# Reading a minibinder's interface with a bacterial SGNH/GDSL hydrolase

The surface covered by this 63-residue minibinder belongs to a bacterial SGNH/GDSL hydrolase family protein. It combines helices and loops, with exposed hydrophobic side chains among several arginines.

Target sequence: MASINPIRILLAGSSHTRLFFPFIESCLEGIAVVARLPCYAGRTDEILNSLTEWPLEGQDVVHVYSGHRDLMLNDDGLPFVNPGMFERNLRRIIEMLSSLTNAKIVFSNIPPVADSILRRDSGRNHRIIHYNRIINYVAGDSGVPVHDFYGFALRYQGGASKYLDGVHFSREFYREFGRNLSDYLIKIAPPRG

Starting binder: MERTYITKEEAEALMEKFKDNSLLDYNADDNPVEIPFDEETGLAYLIFKDDDGDYWIFILDLK

Here is the predicted structure of the unmutated complex.
């Protein structure tokens, strides 16, 4: 018998989130109702501009994945959202979400990219590490848990083919990641009733 | 796993067919230019365009 009052989970993020969403939905069938944003939620500044329109009512958990697009370089060779602004945006996102919903807020940090990406942007993984420190610091200050996507990806034993295009991952990676994140989300979810 | 080259017409047909359920990825250097999703089959089409203007895809089965 499915749960009469299932846990309600909203996934907010970018392409990774859209790709692992079906695996989470499948893993939690009969346990939780999993929804995703109908639109792209990429950079932290873009999230701030759309956050009041998110379907937050009734959600028990809101998972946010953001930051990779922030640290990517614009045409002038600068991050779209520099480290100082990234920190301020994350704090504002937590503040606004906390005011708009009683849901448990949780972040995933940013996974590394493959060596093939580093030919065109040699600093990419260094900036990922730096922005992940910011996520950890801000989340820690606010009591927001952080799911370790970076660590999962770094330790994944799928061999040389774990990356599809150097940024996105294989099907089997997303299947295993989906199970890992599903277990994490259920563990941190508030008790029902 | 392996690149599957497609014509420009095939790429545009995929993007048009699923335009209401697609993500644009603005990093054209290293990332797909668009990711159409077919909800009925569970397939995602990661569409790339190289420097020569040739299109190629990866197909992920998300079911």
């Amino acid at each position: 018998m499915a749960s009469i009052n299932p846990i309600r989970i909203l996934l907010a993020g970018s392409s990774h989130t859209r790709l692992f969403f079906p695996f989470i939905e499948s893993c939690l069938e009969g346990i939780a109702v999993v929804a995703r944003l109908p639109c792209y939620a990429g950079r932290t500044d873009e999230i701030l501009n759309s956050l009041t329109e998110w379907p937050l009512e009734g959600q028990d958990v809101v998972h946010v994945y953001s930051g990779h697009r922030d640290l990517m370089l614009n045409d002038d060779g600068l991050p779209f959202v520099n480290p100082g602004m990234f920190e301020r945006n994350l704090r504002r996102i937590i503040e606004m979400l906390s005011s708009l919903t009683n849901a448990k807020i949780v972040f995933s940090n940013i996974p590394p990219v493959a060596d093939s990406i580093l030919r065109r942007d040699s600093g990419r993984n260094h900036r990922i590490i730096h922005y992940n420190r910011i996520i950890n610091y801000v989340a820690g200050d606010s009591g927001v848990p952080v799911h370790d996507f970076y660590g999962f990806a770094l330790r994944y034993q799928g061999g040389a083919s774990k990356y599809l295009d150097g940024v996105h991952f294989s099907r089997e990676f997303y299947r295993e990641f989906g199970r890992n994140l599903s277990d994490y989300l259920i563990k941190i979810a508030p008790p029902r009733g | 796993m392996e690149r599957t080259y497609i014509t420009k017409e095939e790429a545009e047909a995929l993007m048009e067919k699923f335009k209401d359920n697609s993500l644009l990825d603005y990093n054209a250097d290293d990332n797909p230019v668009e990711i159409p999703f077919d909800e009925e089959t569970g397939l995602a089409y990661l569409i790339f365009k190289d420097d020569d203007g040739d299109y190629w895809i990866f197909i992920l089965d998300l079911k």

Initially, binder strands 1 and 2 and nearby loops offer acidic side chains to target R18, R36, R69 and R124. Strands 3 and 4 lay hydrophobic ones against target L19, L164 and their neighbors. Replacements always refer to the binder, and each design is compared with its parent, the best design so far. All structures and outcomes here are computed, with no experiment behind them.

## 1. D30F and F37R

The binder bearing D30F and F37R is predicted to stick far worse than the starting design. In that parent, D30 pairs with target R124 and touches I117, while F37 rests on target R18 and L19. No reliable complex emerges, plausibly because one replacement removes a salt bridge and the other brings positive charge toward an arginine.

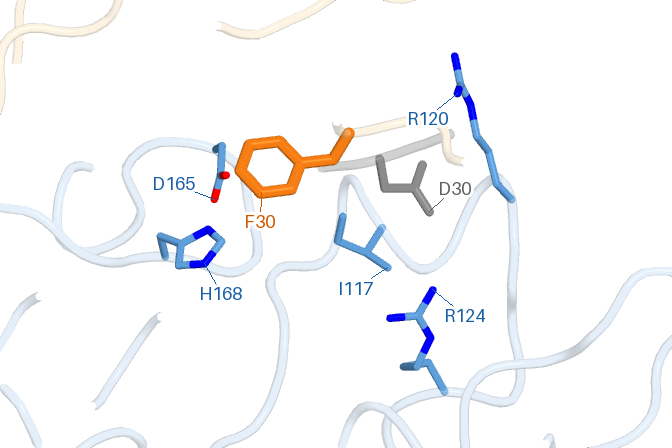
D30F laid onto the parent's pose near target I117, R120 and R124, with the old side chain gray, the new one orange and target residues blue. In every panel, a dashed line is a polar contact in that particular model; a bond that most other predictions lack is treated as absent in the text.

## 2. P36L, L46F and F58Q

Against the parent, P36L with L46F and F58Q likely wins on binding. On strand 3, F46 keeps leucine's contacts with target L164 and H168 and adds D165. On strand 4, Q58 retains L164 but releases D165, while position 36 makes no lasting contact either way. The larger ring may fill this patch better, though its share cannot be isolated. All three replacements carry forward.

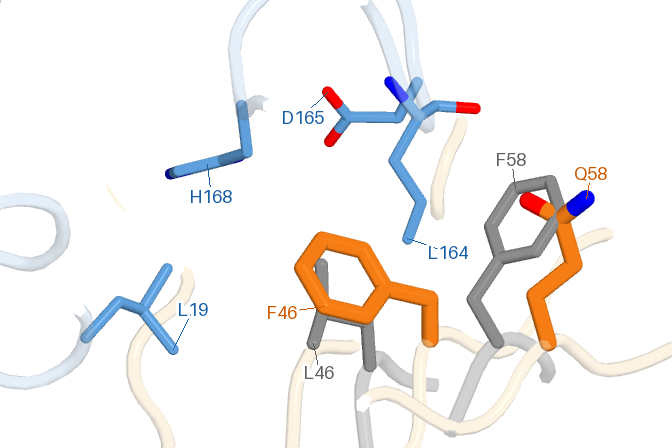
L46F and F58Q beside target L19, L164, D165 and H168.

## 3. A28F and D30E

With A28F and D30E, the complex is likely looser than the parent's. The new ring at loop position 28 only grazes target M72. D30, which forms a salt bridge with target R120 in this parent, becomes a glutamate with no stable partner, suggesting that charge alone is insufficient.

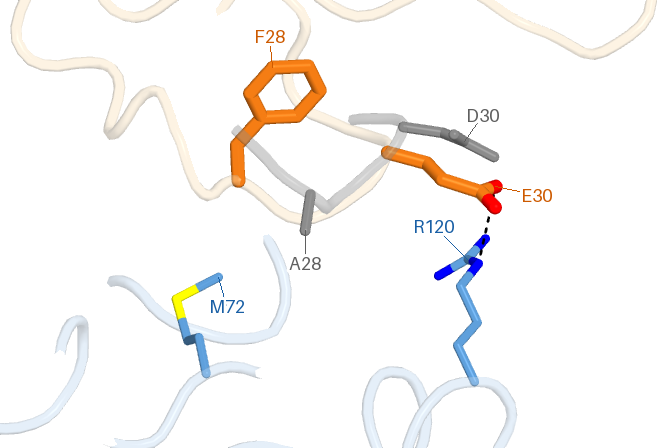
A28F and D30E near target M72 and R120, with the old binder laid onto the new pose.

## 4. N31H and L60V

N31H with L60V is worth a look, because it greatly impairs predicted binding, leaving the binder's placement uncertain. N31 only brushes target R120, but L60 on strand 4 sits against L164, R171 and Y174. The shorter valine may underfill that site.

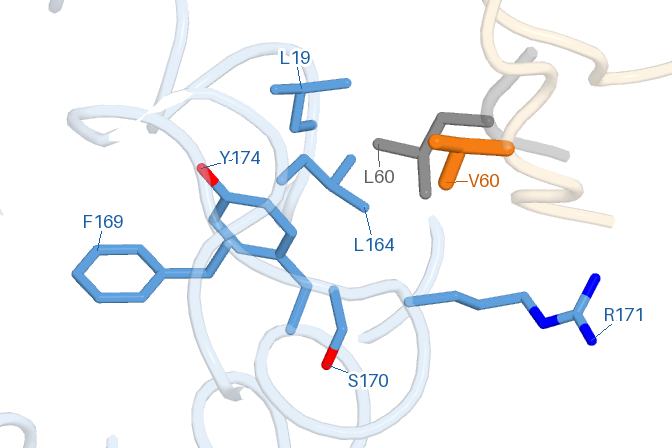
L60V among target L164, R171 and Y174.

## 5. P32A and F46W

The binder bearing P32A and F46W is expected to hold the target far less well than the parent. P32 normally leans on target D165, and F46 on L164, D165 and H168. Without a dependable model, we can only suspect that tryptophan is too bulky or that proline's rigidity matters.

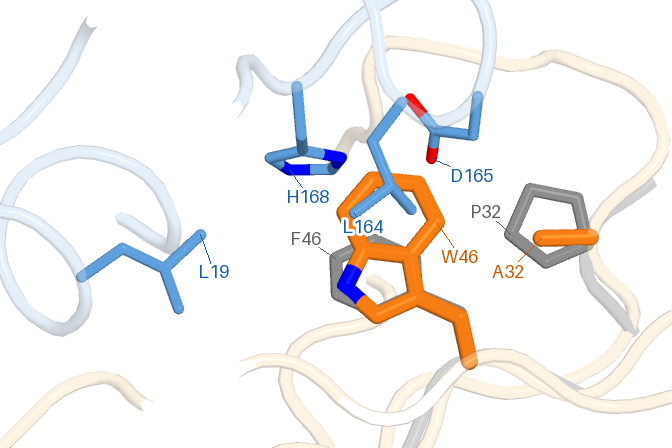
F46W and P32A laid onto the parent's pose near target L164, D165 and H168.

## 6. D30E and N31D

Against the parent, D30E with N31D likely loses on binding. E30 trades target R120 for R124, and D31 turns asparagine's faint contact with R120 into a salt bridge. Both arginines have acidic partners, so these contacts do not explain the loss.

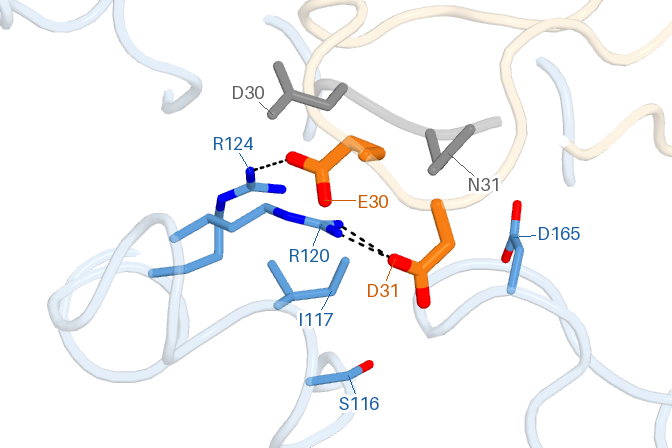
D30E and N31D near target R120 and R124.

## 7. N31I and A44P

The complex carrying N31I and A44P is likely much looser, and its arrangement is unresolved. In the parent, N31 skims target R120 and A44 skims target L19. Proline removes a backbone hydrogen-bond donor from strand 3, so the damage may lie in the binder's own fold.

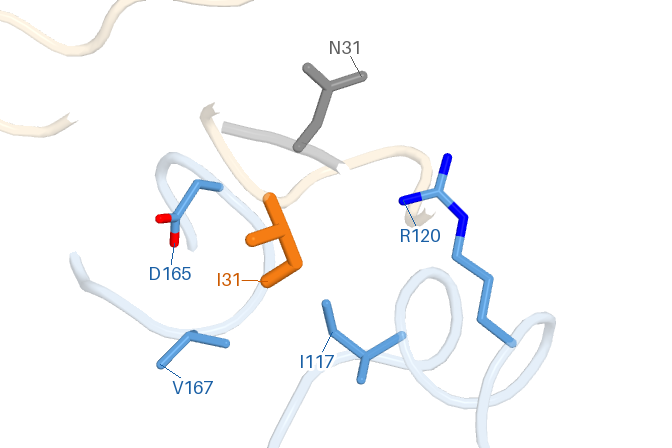
N31I laid onto the parent's pose near target I117, R120 and D165.

## 8. D29N, F37Y and L60E

Together, D29N, F37Y and L60E sharply impair predicted binding, and no convincing pose remains. They remove the charge that pairs with target R124, add a hydroxyl to the ring on target R18, and put an acid where leucine meets L164, R171 and Y174. Burying that acid could be costly, but the three effects are inseparable here.

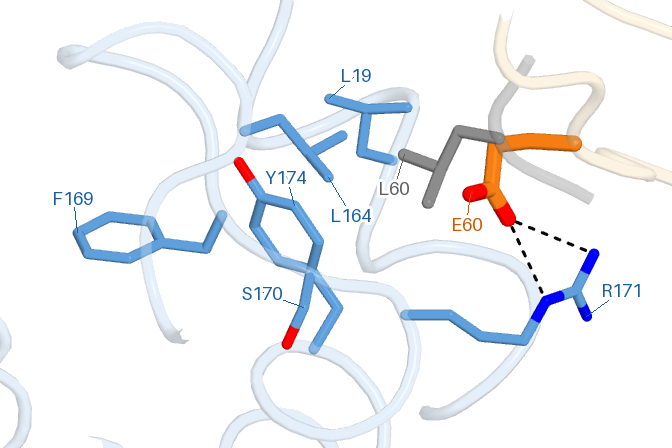
L60E among target L164, R171 and Y174.

## 9. P32K and I35N

The binder bearing P32K and I35N is predicted to stick less well than the parent. On strand 2, K32 adds a salt bridge to proline's contact with target D165, and N35 hydrogen-bonds to D165 and H168, which isoleucine hardly reaches. Meanwhile, binder Q58 loses target L164 and binder L60 loses Y174. The polar gains may not repay that lost packing.

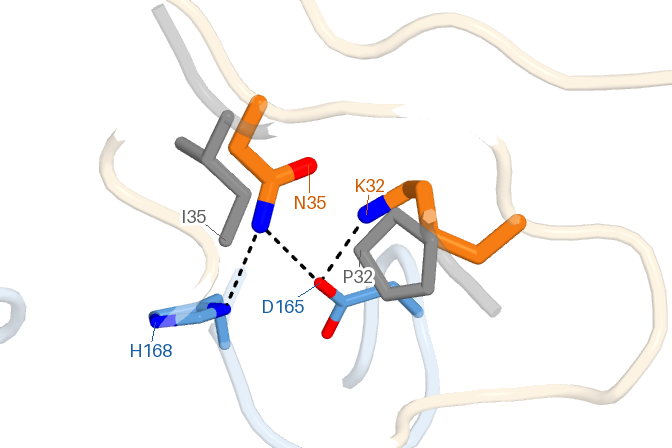
I35N and P32K beside target D165 and H168.

## 10. D25E, D30N and N31D

Against the parent, D25E with D30N and N31D likely loses on binding. On strand 1, E25 keeps aspartate's contact with target R69, adding a salt bridge there and a hydrogen bond to target S15. N30 nearly lets go of R120, whose salt bridge passes to D31. The contacts offer no clear reason for the decline.

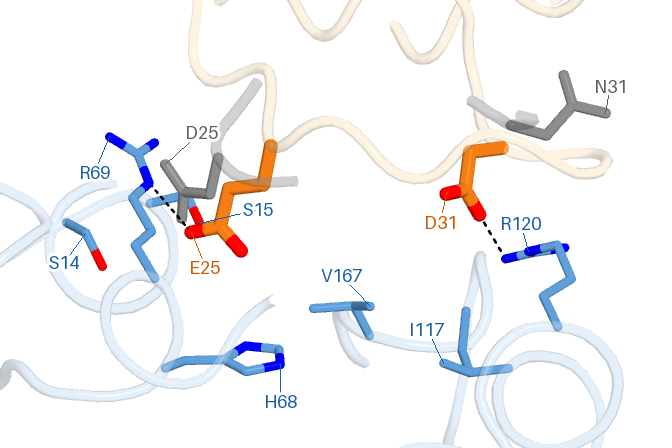
D25E and N31D near target S15, R69 and R120.

## 11. L23M and E39Q

With L23M and E39Q, the complex is likely far looser, with no trustworthy geometry. The parent's L23 nestles against target R18 and L19, while loop residue E39 pairs with target R18 and R36. Glutamine keeps the length but loses the charge, and flexible methionine may fit less snugly than leucine.

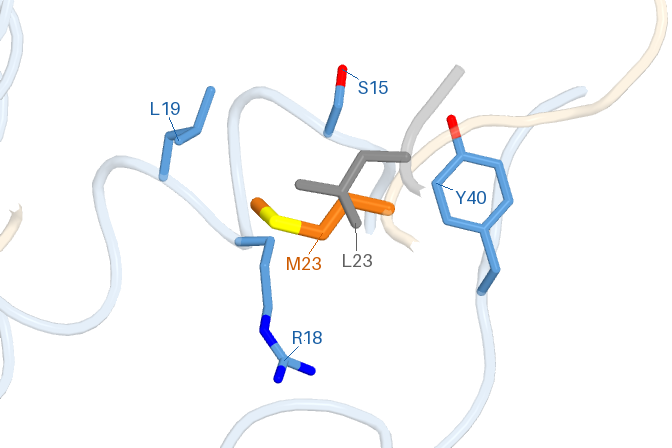
L23M beside target S15, R18, L19 and Y40.

## 12. Y26M, D30Q and F46L

Y26M with D30Q and F46L deserves a look, because predicted binding falls steeply and no clear pose forms. The design gives up one ring on target M72 and V167, another on L164, D165 and H168, and a salt bridge to R120. Leucine serves at 46 in the starting design, so that reversal alone seems an incomplete explanation.

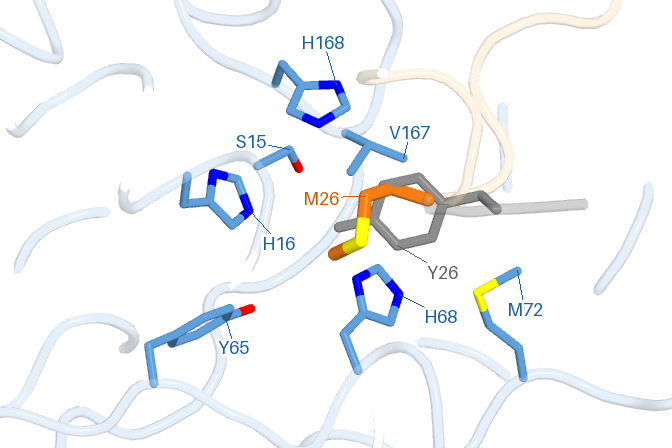
Y26M near target M72, V167 and H168.

## 13. F46M and L60M

The binder bearing F46M and L60M is expected to stick far worse than the parent, and cannot be placed reliably. Both original side chains press on target L164, with F46 also reaching H168 and L60 reaching Y174. Methionine is hydrophobic too, so shape probably matters alongside greasiness.

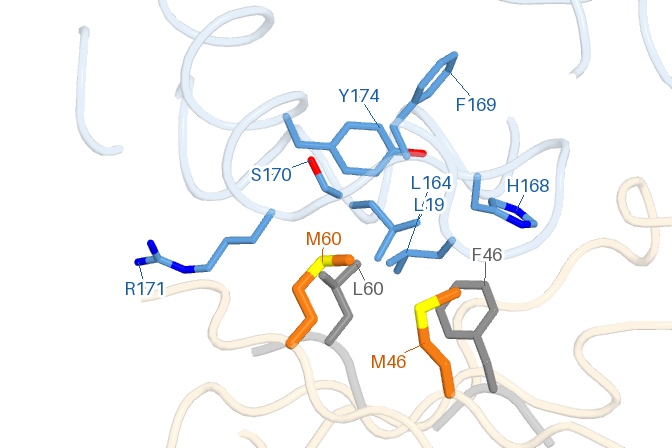
L60M and F46M around target L164, H168 and Y174.

## 14. D29N and F48Q

Against the parent, D29N with F48Q likely wins on binding by a wide margin. Loop residue 29 exchanges its salt bridge with target R124 for packing on I117 and a backbone hydrogen bond with R120. On strand 3, Q48 largely withdraws from D165, where phenylalanine rested. Elsewhere, binder D25 gains a hydrogen bond to target H168, while binder D30 loses its R120 salt bridge.

Taking a ring away from a carboxylate may help the binder resettle, but neither replacement is tested alone. D29N also appears in design 8, so its partners matter. Both replacements enter the new parent.

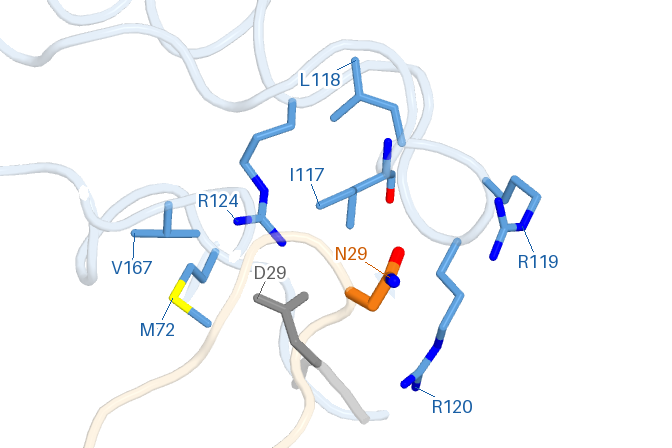
D29N near target I117, R120 and R124.

## 15. F46L, L60V and L62A

The complex carrying F46L, L60V and L62A is likely much looser than the new parent's. Position 46 loses target L19 and L164, position 60 loses S170 and Y174, and position 62, in the terminal loop, loses target L19. Each smaller side chain keeps only part of its footprint, suggesting an underfilled hydrophobic patch.

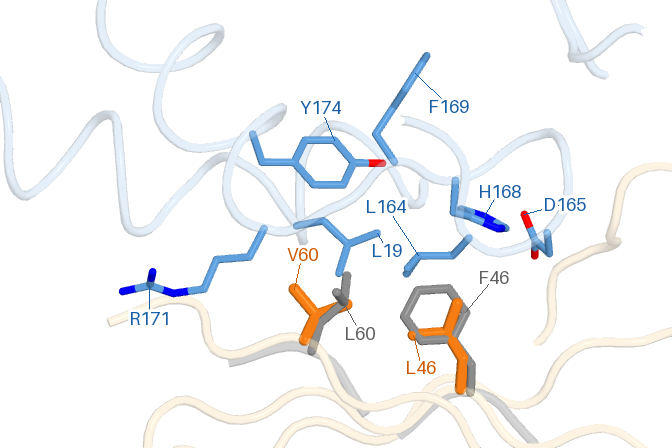
L60V and F46L near target L19, L164, H168 and Y174.

## 16. F46T, Q58V and D61Y

Combining F46T, Q58V and D61Y severely impairs predicted binding, leaving no credible pose. Threonine cannot match F46's reach across target L19, L164 and H168, and valine lacks the amide with which Q58 hydrogen-bonds to L164's backbone. D61's hydrogen bond with R171 involves backbone, so its side chain's role is less clear.

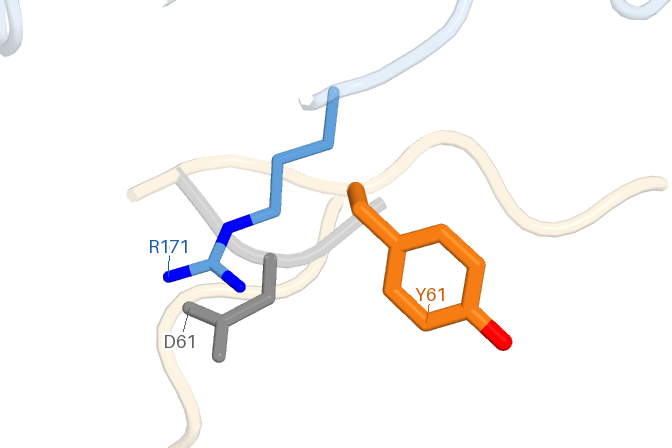
D61Y beside target R171.

## 17. L24V and W56Y

The binder bearing L24V and W56Y is predicted to stick better than the parent. On strand 1, V24 grazes target Y40 as well as R69, which leucine already brushes. Position 56 on strand 4 stays off the target, while binder M1 newly meets L164. These small changes do not readily explain the gain, which may be indirect. Both replacements are kept.

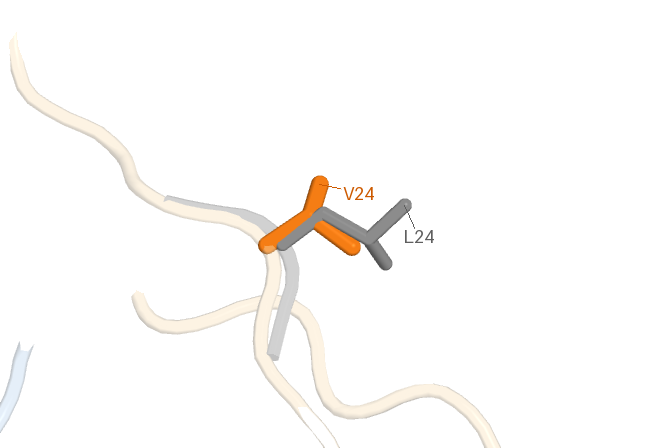
L24V, with no target residue close enough to draw.

## 18. M1R, D25N and E39W

Against the parent, M1R with D25N and E39W likely loses heavily on binding. R1 only skims target L164, where methionine packs. N25 keeps the hydrogen bond to target S15 but loses the one to H168 and the R69 salt bridge. W39 lies on target R36 instead of pairing with target R18. Removing two acids from an arginine-rich surface is a plausible cause.

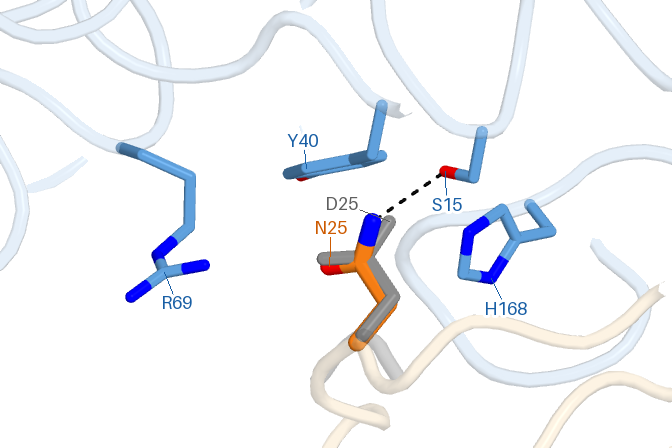
D25N among target S15, Y40, R69 and H168.

## What this target wants from a binder

Design 17 is the best overall, carrying L24V, D29N, P36L, L46F, F48Q, W56Y and F58Q. Its interface is modelled with confidence, and its predicted binding is far better than the starting design's.

Final binder: MERTYITKEEAEALMEKFKDNSLVDYNANDNPVEILFDEETGLAYFIQKDDDGDYYIQILDLK

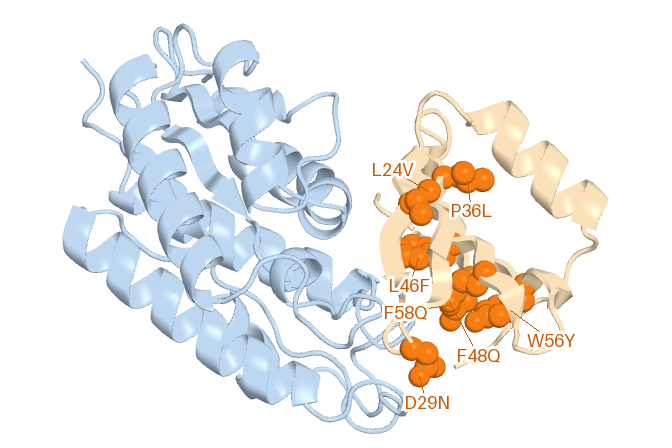
The final complex, with the target pale blue, the binder pale orange and side chains that differ from the start as orange spheres.

The predictions favor a well-filled hydrophobic center: binder F46 against target L19, L164 and H168, binder L60 against R171 and Y174, and binder L62 against target L19 and P22. Binder L23 and F37 add nonpolar cover around target R18, and binder Y26 sets a ring against M72.

Around this center, they favor acids at binder positions 25, 30 and 39, facing target R69, R124 and R18 respectively. Neutral amides suit binder positions 29, 48 and 58, with Q58 hydrogen-bonding to the target's backbone.

Because replacements come in groups, these preferences remain inferences. The predictions argue against shrinking the central side chains, exchanging F46 or L60 for other hydrophobic shapes, replacing D30, or neutralizing D25 and E39. They also discourage adding salt bridges at the expense of existing packing.